Side-chain replacements in a minibinder against a PadR-type transcription regulator

The target is a transcription regulator PadR N-terminal domain-containing protein from Erysipelotrichaceae, possibly just one domain of it: MAFQISGPMLEMCILAALDQEDSYGYKLTQSTAIPLGLSESTLYPVLRRLKKQGFLDVYDLNHDGRNRRYYAITPEGKRYYIELLAEWADLVKKISAVIQSDKDSCHVADGSA

The starting design is an 87-residue minibinder: MSERDRDRDRDRRDRREFIIELLEEFMRFFSKFVKLLKRLQKRADDSNGNSSPETRELLRESLENSMEMTDKIEEKFEELLEEAENG

Co-folded model of the target and the binder:
Amino acid sequence: MAFQISGPMLEMCILAALDQEDSYGYKLTQSTAIPLGLSESTLYPVLRRLKKQGFLDVYDLNHDGRNRRYYAITPEGKRYYIELLAEWADLVKKISAVIQSDKDSCHVADGSA
Amino acid sequence: MSERDRDRDRDRRDRREFIIELLEEFMRFFSKFVKLLKRLQKRADDSNGNSSPETRELLRESLENSMEMTDKIEEKFEELLEEAENG
């Protein structure tokens, strides 16, 4: 499959999850990447990129002897998340218009055969 | 059948095949995406986590639009498959 459509969708899901609550890598993998049919190896590069761009912060939390690295959405990350949702809505409208145009072409082709 | 009809039918079939391939790949991934968004939106509504009312509303609107598009794409996909069987 040559399409690289999964990256922006995974970003949206990661940011949606972090907009709800801070989370750590394993939990994010199970709650975002795996349901999308993607792997942990796809998730961590995306997290690293989002952090590098300033969209996520990182902190460590130790609870019951377990140290976990948490990710938190930043104000810049929330703005990016909103922009992704808007761009997605625009893409959806464009795809719908293409589908509708093809339907109109079939209608014009005179189905009275 | 005239030569014009054959040329037009070939062009429509080539475009239709391309659209079908795009729709199949898109729908396979997109349905997983919509299910995940639905789960995330429900969790946000239930828990009052860190999300603001504004971002929760945007997520809800995005989910509704995506579900509506899924219905339109599925309907079109069925139409294209019927045309392929009859053509």

The site is mostly helical. The binder's first helix lies across target residues including Met9, Met12, Cys13, Pro35 and Leu36, and its second follows the target helix running through Tyr81, Leu85, Trp88, Val92 and Ile99. The loop between them passes the target's Asp19 and Gln20. All structures and outcomes here are computed, with binding judged by a predicted score and never measured at the bench. The starting design serves as the initial running best.

What happens when E25D and E79A are made together? The design ties with the running best in silico, and neither replacement is kept. In the first helix, binder Glu25 only grazes target Met1 and Phe3, and the shorter aspartate makes no lasting contact. In the second, alanine gives up Glu79's salt bridge to target Lys103. These contacts appear dispensable, though the replacements are only tested as a pair.

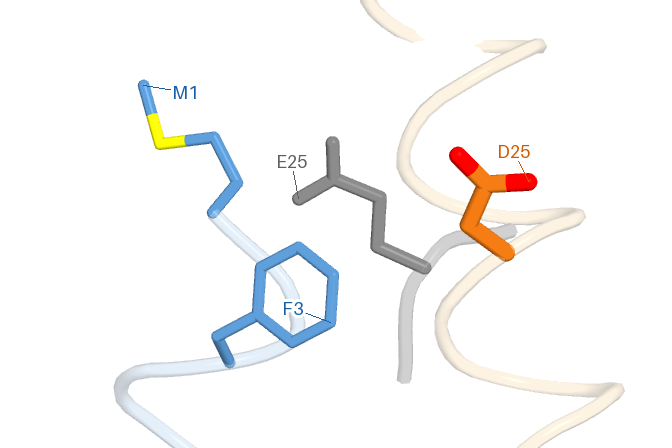
E25D is shown near target Met1 and Phe3, with the old side chain gray, the new one orange and target residues blue. These views use one predicted model apiece and draw its polar contacts as dashes; the text goes by what most predictions agree on, which may be fewer bonds.

How does F29Y, in the first helix, compare? It is about level by the score and is set aside. Binder Phe29 rests against target Ser6, Met9, Leu36 and Leu38, a largely nonpolar patch. The tyrosine design cannot be placed reliably on the target, so the tie says little about whether its hydroxyl fits there.

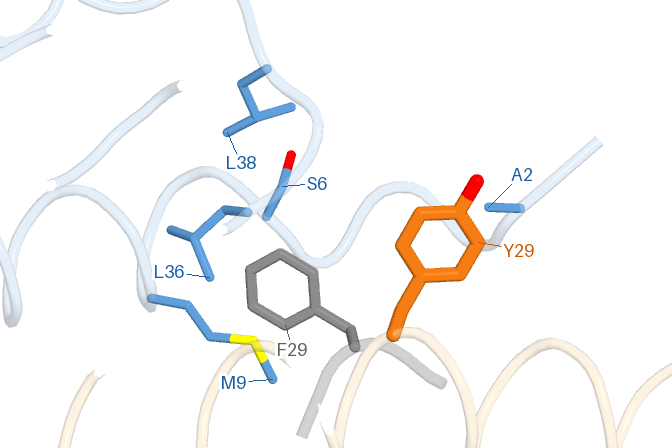
F29Y is shown with target Ala2, Ser6, Met9, Leu36 and Leu38.

What does L23T do? It makes no appreciable difference in silico, and leucine stays. Neither side chain at this first-helix position keeps contact with the target, which probably explains the indifference. Elsewhere, binder Thr55 loses its hydrogen bond to target Asp19 without evident cost.

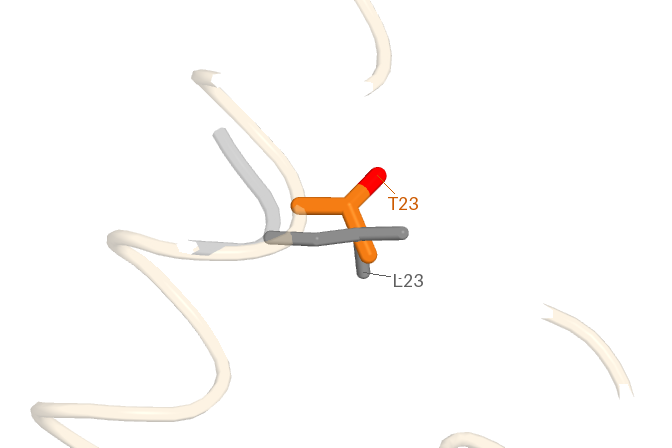
L23T is shown with the old binder laid onto the new pose and no target residue close enough to draw.

How does a design with L37Y and R39W fare? It underperforms the running best in silico and is dropped. In the first helix, binder Leu37 has no stable target contact, while Arg39 just brushes target Ser31 and Pro35. With the two bulky aromatic rings, the predicted binding arrangement is uncertain, and neither replacement can be singled out as the cause.

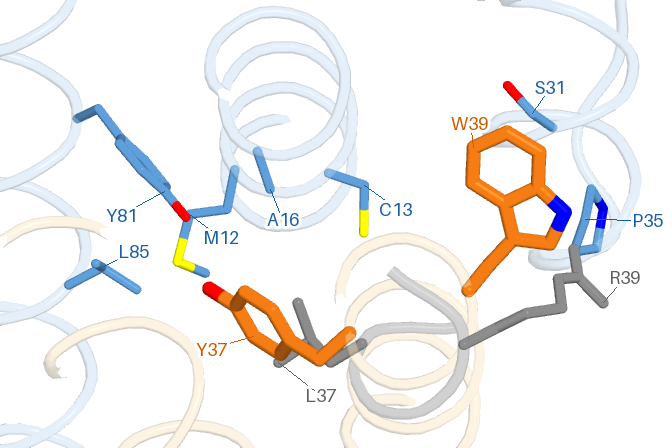
R39W and L37Y are laid onto the earlier design's pose, among target residues including Cys13, Ser31, Pro35 and Leu85.

What about R39M alone? This design is also inferior by the score, again with no dependable placement, so Arg39 stays. Its faint contacts with target Ser31 and Pro35 do not explain the result. Methionine and tryptophan both exchange a positive charge for a hydrophobic group, so this position at the interface's edge may prefer a charged or polar residue.

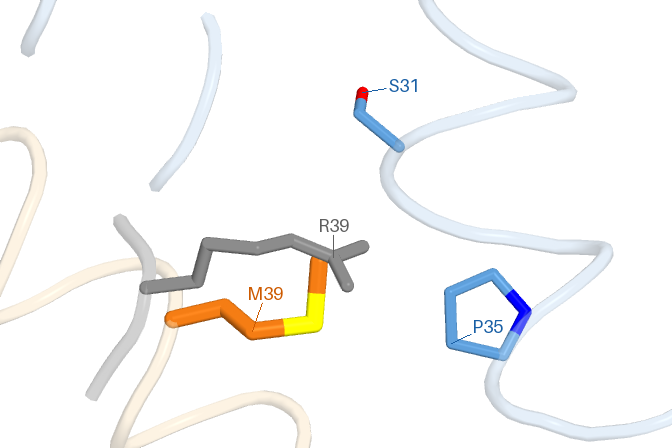
R39M is shown beside target Ser31 and Pro35.

What comes of M69L in the second helix? It outperforms the running best by a wide margin in silico and takes its place. Binder Met69 lies against target Val92, whereas leucine reaches both Val92 and Ile95. Being branched and less flexible, leucine plausibly fills this nonpolar surface more snugly and gives up less freedom in doing so.

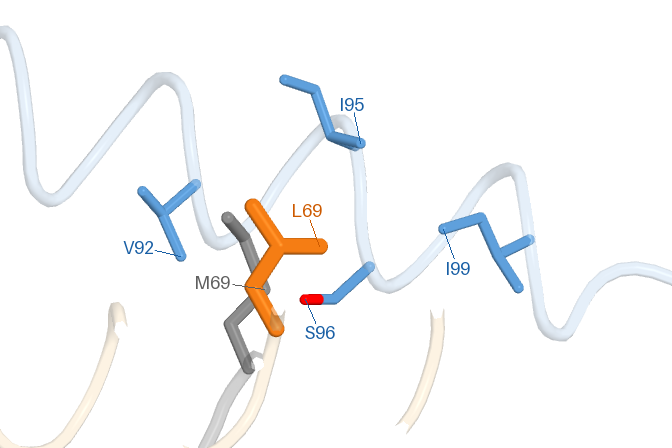
M69L is shown with target Val92, Ile95, Ser96 and Ile99.

With Leu69 in place, what is the effect of F33Y? The design is inferior by the score and is not kept. Binder Phe33, in the first helix, nestles among target Met9, Met12, Cys13, Leu36 and Trp88, and tyrosine touches the same residues. The likely cost is burying a hydroxyl in a greasy pocket without a hydrogen-bond partner. Small shifts elsewhere, including a new hydrogen bond from binder Ser51 to target Asp19, do not make up the difference.

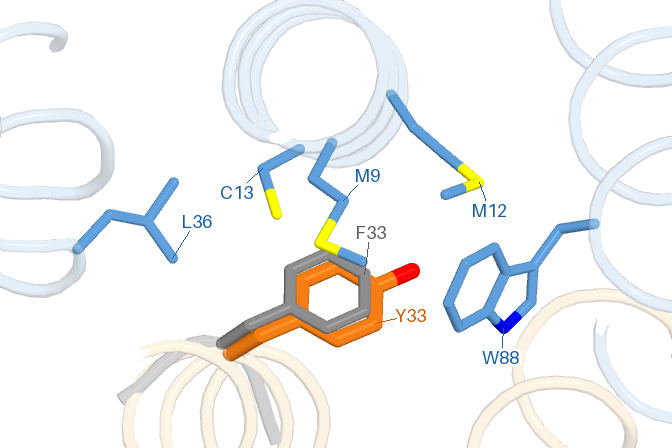
F33Y is shown among target Met9, Met12, Cys13, Leu36 and Trp88.

Where does K72L leave the design? It outperforms in silico and becomes the running best, now carrying Leu69 and Leu72. Binder Lys72 touches target Ser96 and Ile99, while leucine in this model touches only Ser96. The new contacts come earlier in the second helix: binder Glu61 meets target Ala89, and binder Ser62 and Asn65 hydrogen-bond to the backbones of target Leu85 and Ala89, respectively. Removing a charge beside the nonpolar patch may let the whole helix settle more closely.

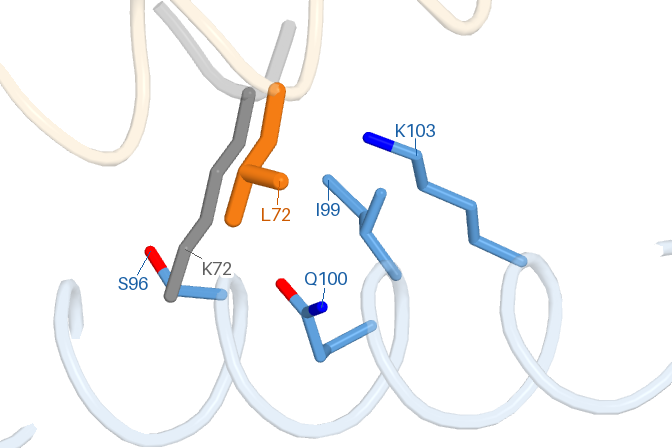
K72L is shown with target Ser96, Ile99, Gln100 and Lys103.

How does L36I, in the binder's first helix, turn out? It is far inferior by the score and is discarded. Both isomers contact target Cys13, Thr32, Pro35 and Leu36, but their neighbors change: binder Phe33 loses target Leu36, and binder Leu40 loses target Cys13. Isoleucine branches nearer the backbone, and that shape may disturb the packing on either side. Binder Ser51 gains a hydrogen bond to target Asp19 here too, without rescuing the design.

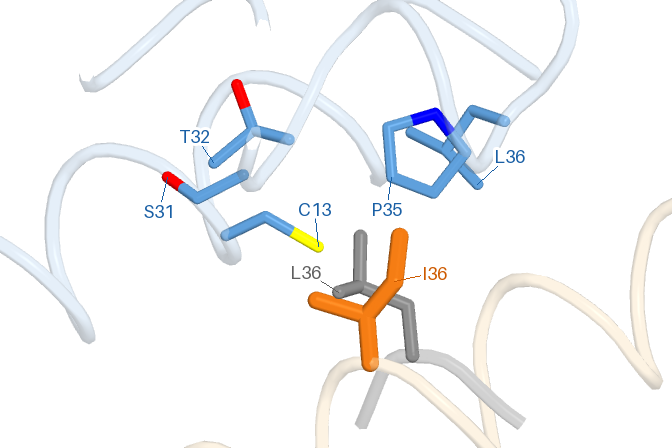
L36I is shown with target Cys13, Ser31, Thr32, Pro35 and Leu36.

What follows from combining N50R and T55S? The design is superior by the score, and both replacements enter the running best. In the loop, binder Asn50 touches target Gln20 and hydrogen-bonds to its backbone. Arginine instead bonds to the backbones of target Leu18 and Asp19, lies along Gln20 and Glu21, and forms a salt bridge with Asp22. A long, positive side chain suits this acidic stretch, although it also approaches the like charge of target Lys78.

In the second helix, binder Ser55 retains Thr55's hydrogen bond to target Asp19 and its contact with Tyr81, but sheds the packing against Asp19, Lys78 and Ile82. Nearby, binder Ser51 gains a hydrogen bond to target Asp19, and binder Leu58 reaches target Ala86. The arginine offers an appealing explanation, but neither replacement is tested alone.

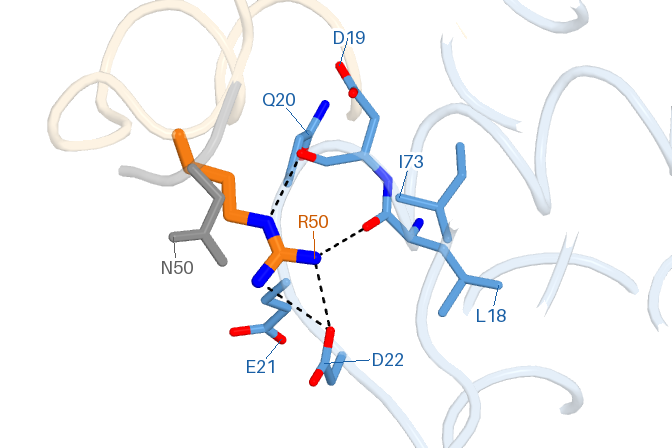
N50R is shown with target Leu18, Asp19, Gln20, Glu21, Asp22 and Ile73.

What does S66F do in the second helix? It underperforms badly in silico, so serine stays. Binder Ser66 hydrogen-bonds to target Trp88. Phenylalanine trades that bond for packing against Trp88 and Val92, while binder Phe30 and Phe33 both lose Trp88 and binder Glu61 loses target Ala89. Binder Leu37 does gain target Cys13, but the large ring seems to crowd out better interactions than it supplies.

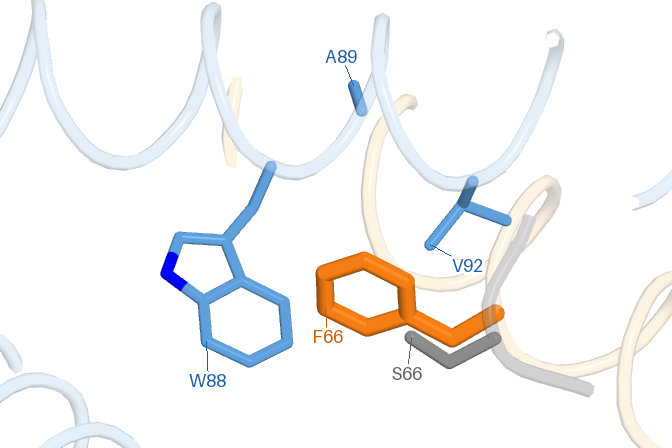
S66F is shown with target Trp88, Ala89 and Val92.

And L59I, in the same helix? This design falls far below the running best by the score and is dropped. Either side chain contacts target Leu85, and the only loss is binder Ser55's contact with target Tyr81. That hardly explains so large a decline, though isoleucine's shape and weaker preference for helices may contribute.

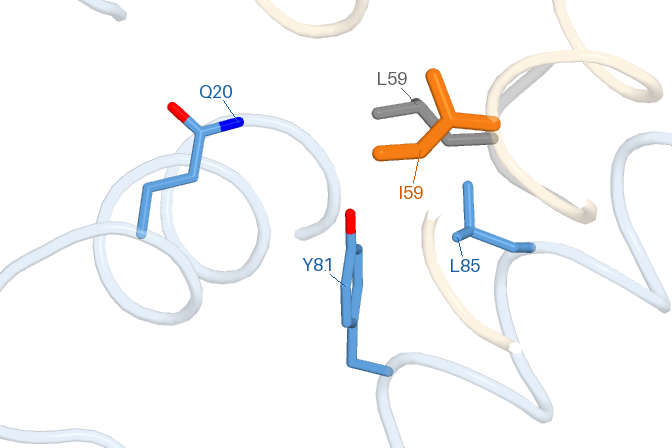
L59I is shown with target Gln20, Tyr81 and Leu85.

What is the result of S62A? The design matches the running best in silico and is not adopted. Binder Ser62 hydrogen-bonds to the backbone of target Leu85, whereas alanine only skims Leu85, Trp88 and Ala89. The bond may add little, or alanine's liking for helices may offset its loss.

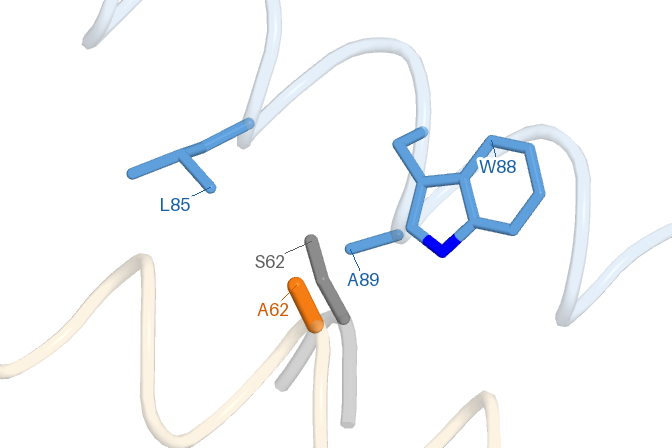
S62A is shown with target Leu85, Trp88 and Ala89.

How does N65A, a turn farther along, compare? It is roughly even by the score, and asparagine is retained. Alanine loses binder Asn65's hydrogen bond to the backbone of target Ala89, but still touches Val92 and adds Lys93. Binder Glu61 also forms a salt bridge with that lysine, so the gains and losses may cancel.

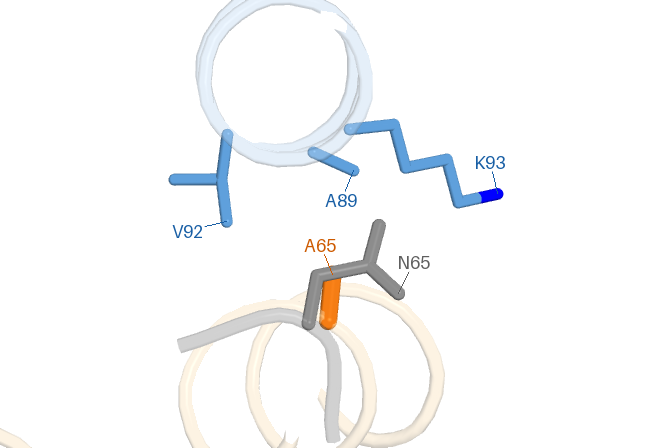
N65A is shown with target Ala89, Val92 and Lys93.

What does E68Y bring? In silico it neither helps nor hurts noticeably, and the running best stands. Binder Glu68, in the second helix, scarcely reaches target Ser96. Tyrosine rests against that serine, but binder Leu72 loses the contact with target Ile99 that it shows in the current model. A ring on a small polar residue apparently buys little.

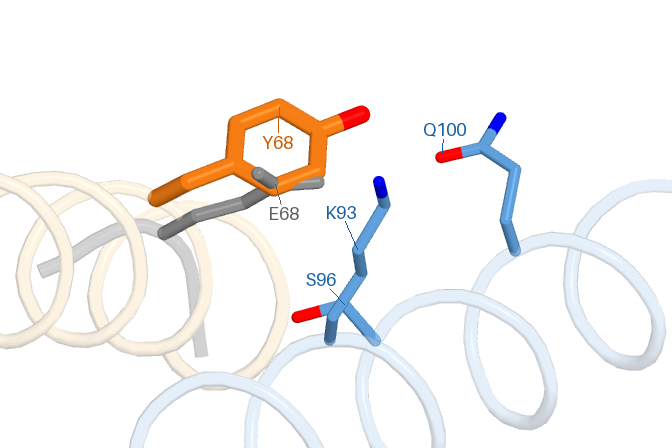
E68Y is shown with target Lys93, Ser96 and Gln100.

How do L36M and E61P fare together? The design heavily underperforms in silico, and neither is kept. Methionine at binder position 36 keeps target Cys13, Thr32 and Pro35 but loses target Leu36. Proline weakens binder Glu61's contact with target Ala89 to a light touch and, lacking a backbone NH, may distort the second helix. Binder Ala44 also loses target Gln20, while binder Arg50 no longer sits near target Lys78. Either replacement, or both, could be responsible.

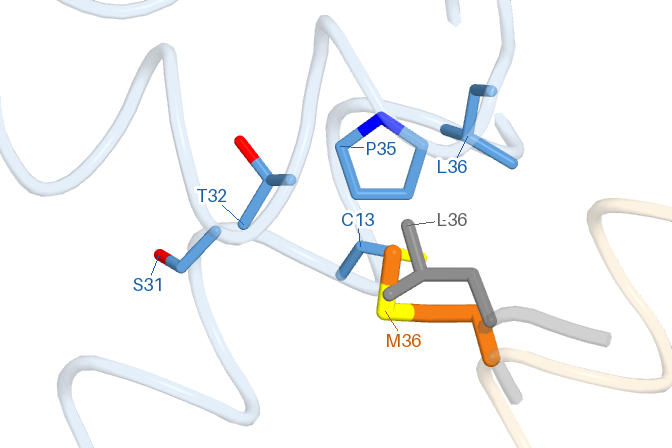
L36M is shown with target Cys13, Ser31, Thr32, Pro35 and Leu36.

The best design overall carries N50R, T55S, M69L and K72L. It is far superior to the start by the score, and its interface is predicted with confidence: MSERDRDRDRDRRDRREFIIELLEEFMRFFSKFVKLLKRLQKRADDSNGRSSPESRELLRESLENSMELTDLIEEKFEELLEEAENG

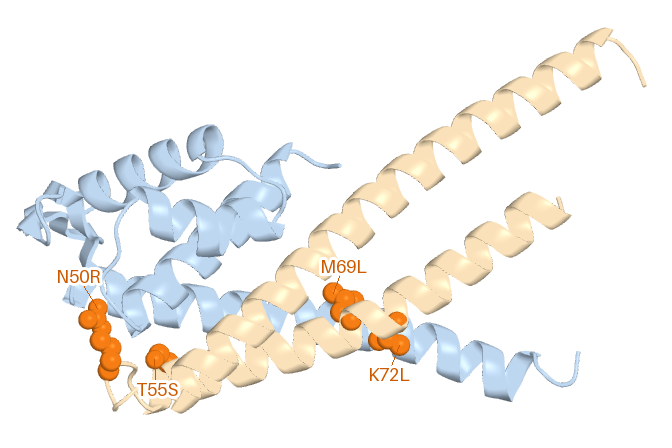
The final complex is shown with the target pale blue, the binder pale orange and the side chains that differ from the start as orange spheres.

For this target, the predictions favor closely fitted nonpolar side chains on both binder helices. In the first, binder Phe33 fills the pocket around target Met9, Met12 and Trp88, flanked by binder Phe29 and Phe30, while binder Leu36 fits against target Cys13 and Pro35. In the second, they favor leucine at 59 against target Leu85, at 69 against Val92 and Ile95, and at 72 near Ser96 and Ile99. A small hydrogen-bonding serine at binder position 66 suits target Trp88.

Around the interface's edge, the predictions favor binder Arg50 with Ser55, as a pair, facing the target's Asp19 to Asp22 stretch, and keeping binder Arg39. Binder positions 23, 25, 62, 65, 68 and 79 appear tolerant of the replacements tried. The changes to avoid are a hydroxyl on the ring at 33, isoleucine at 36 or 59, a bulky ring at 66, methionine at 39, and the pairings of L37Y with R39W and L36M with E61P.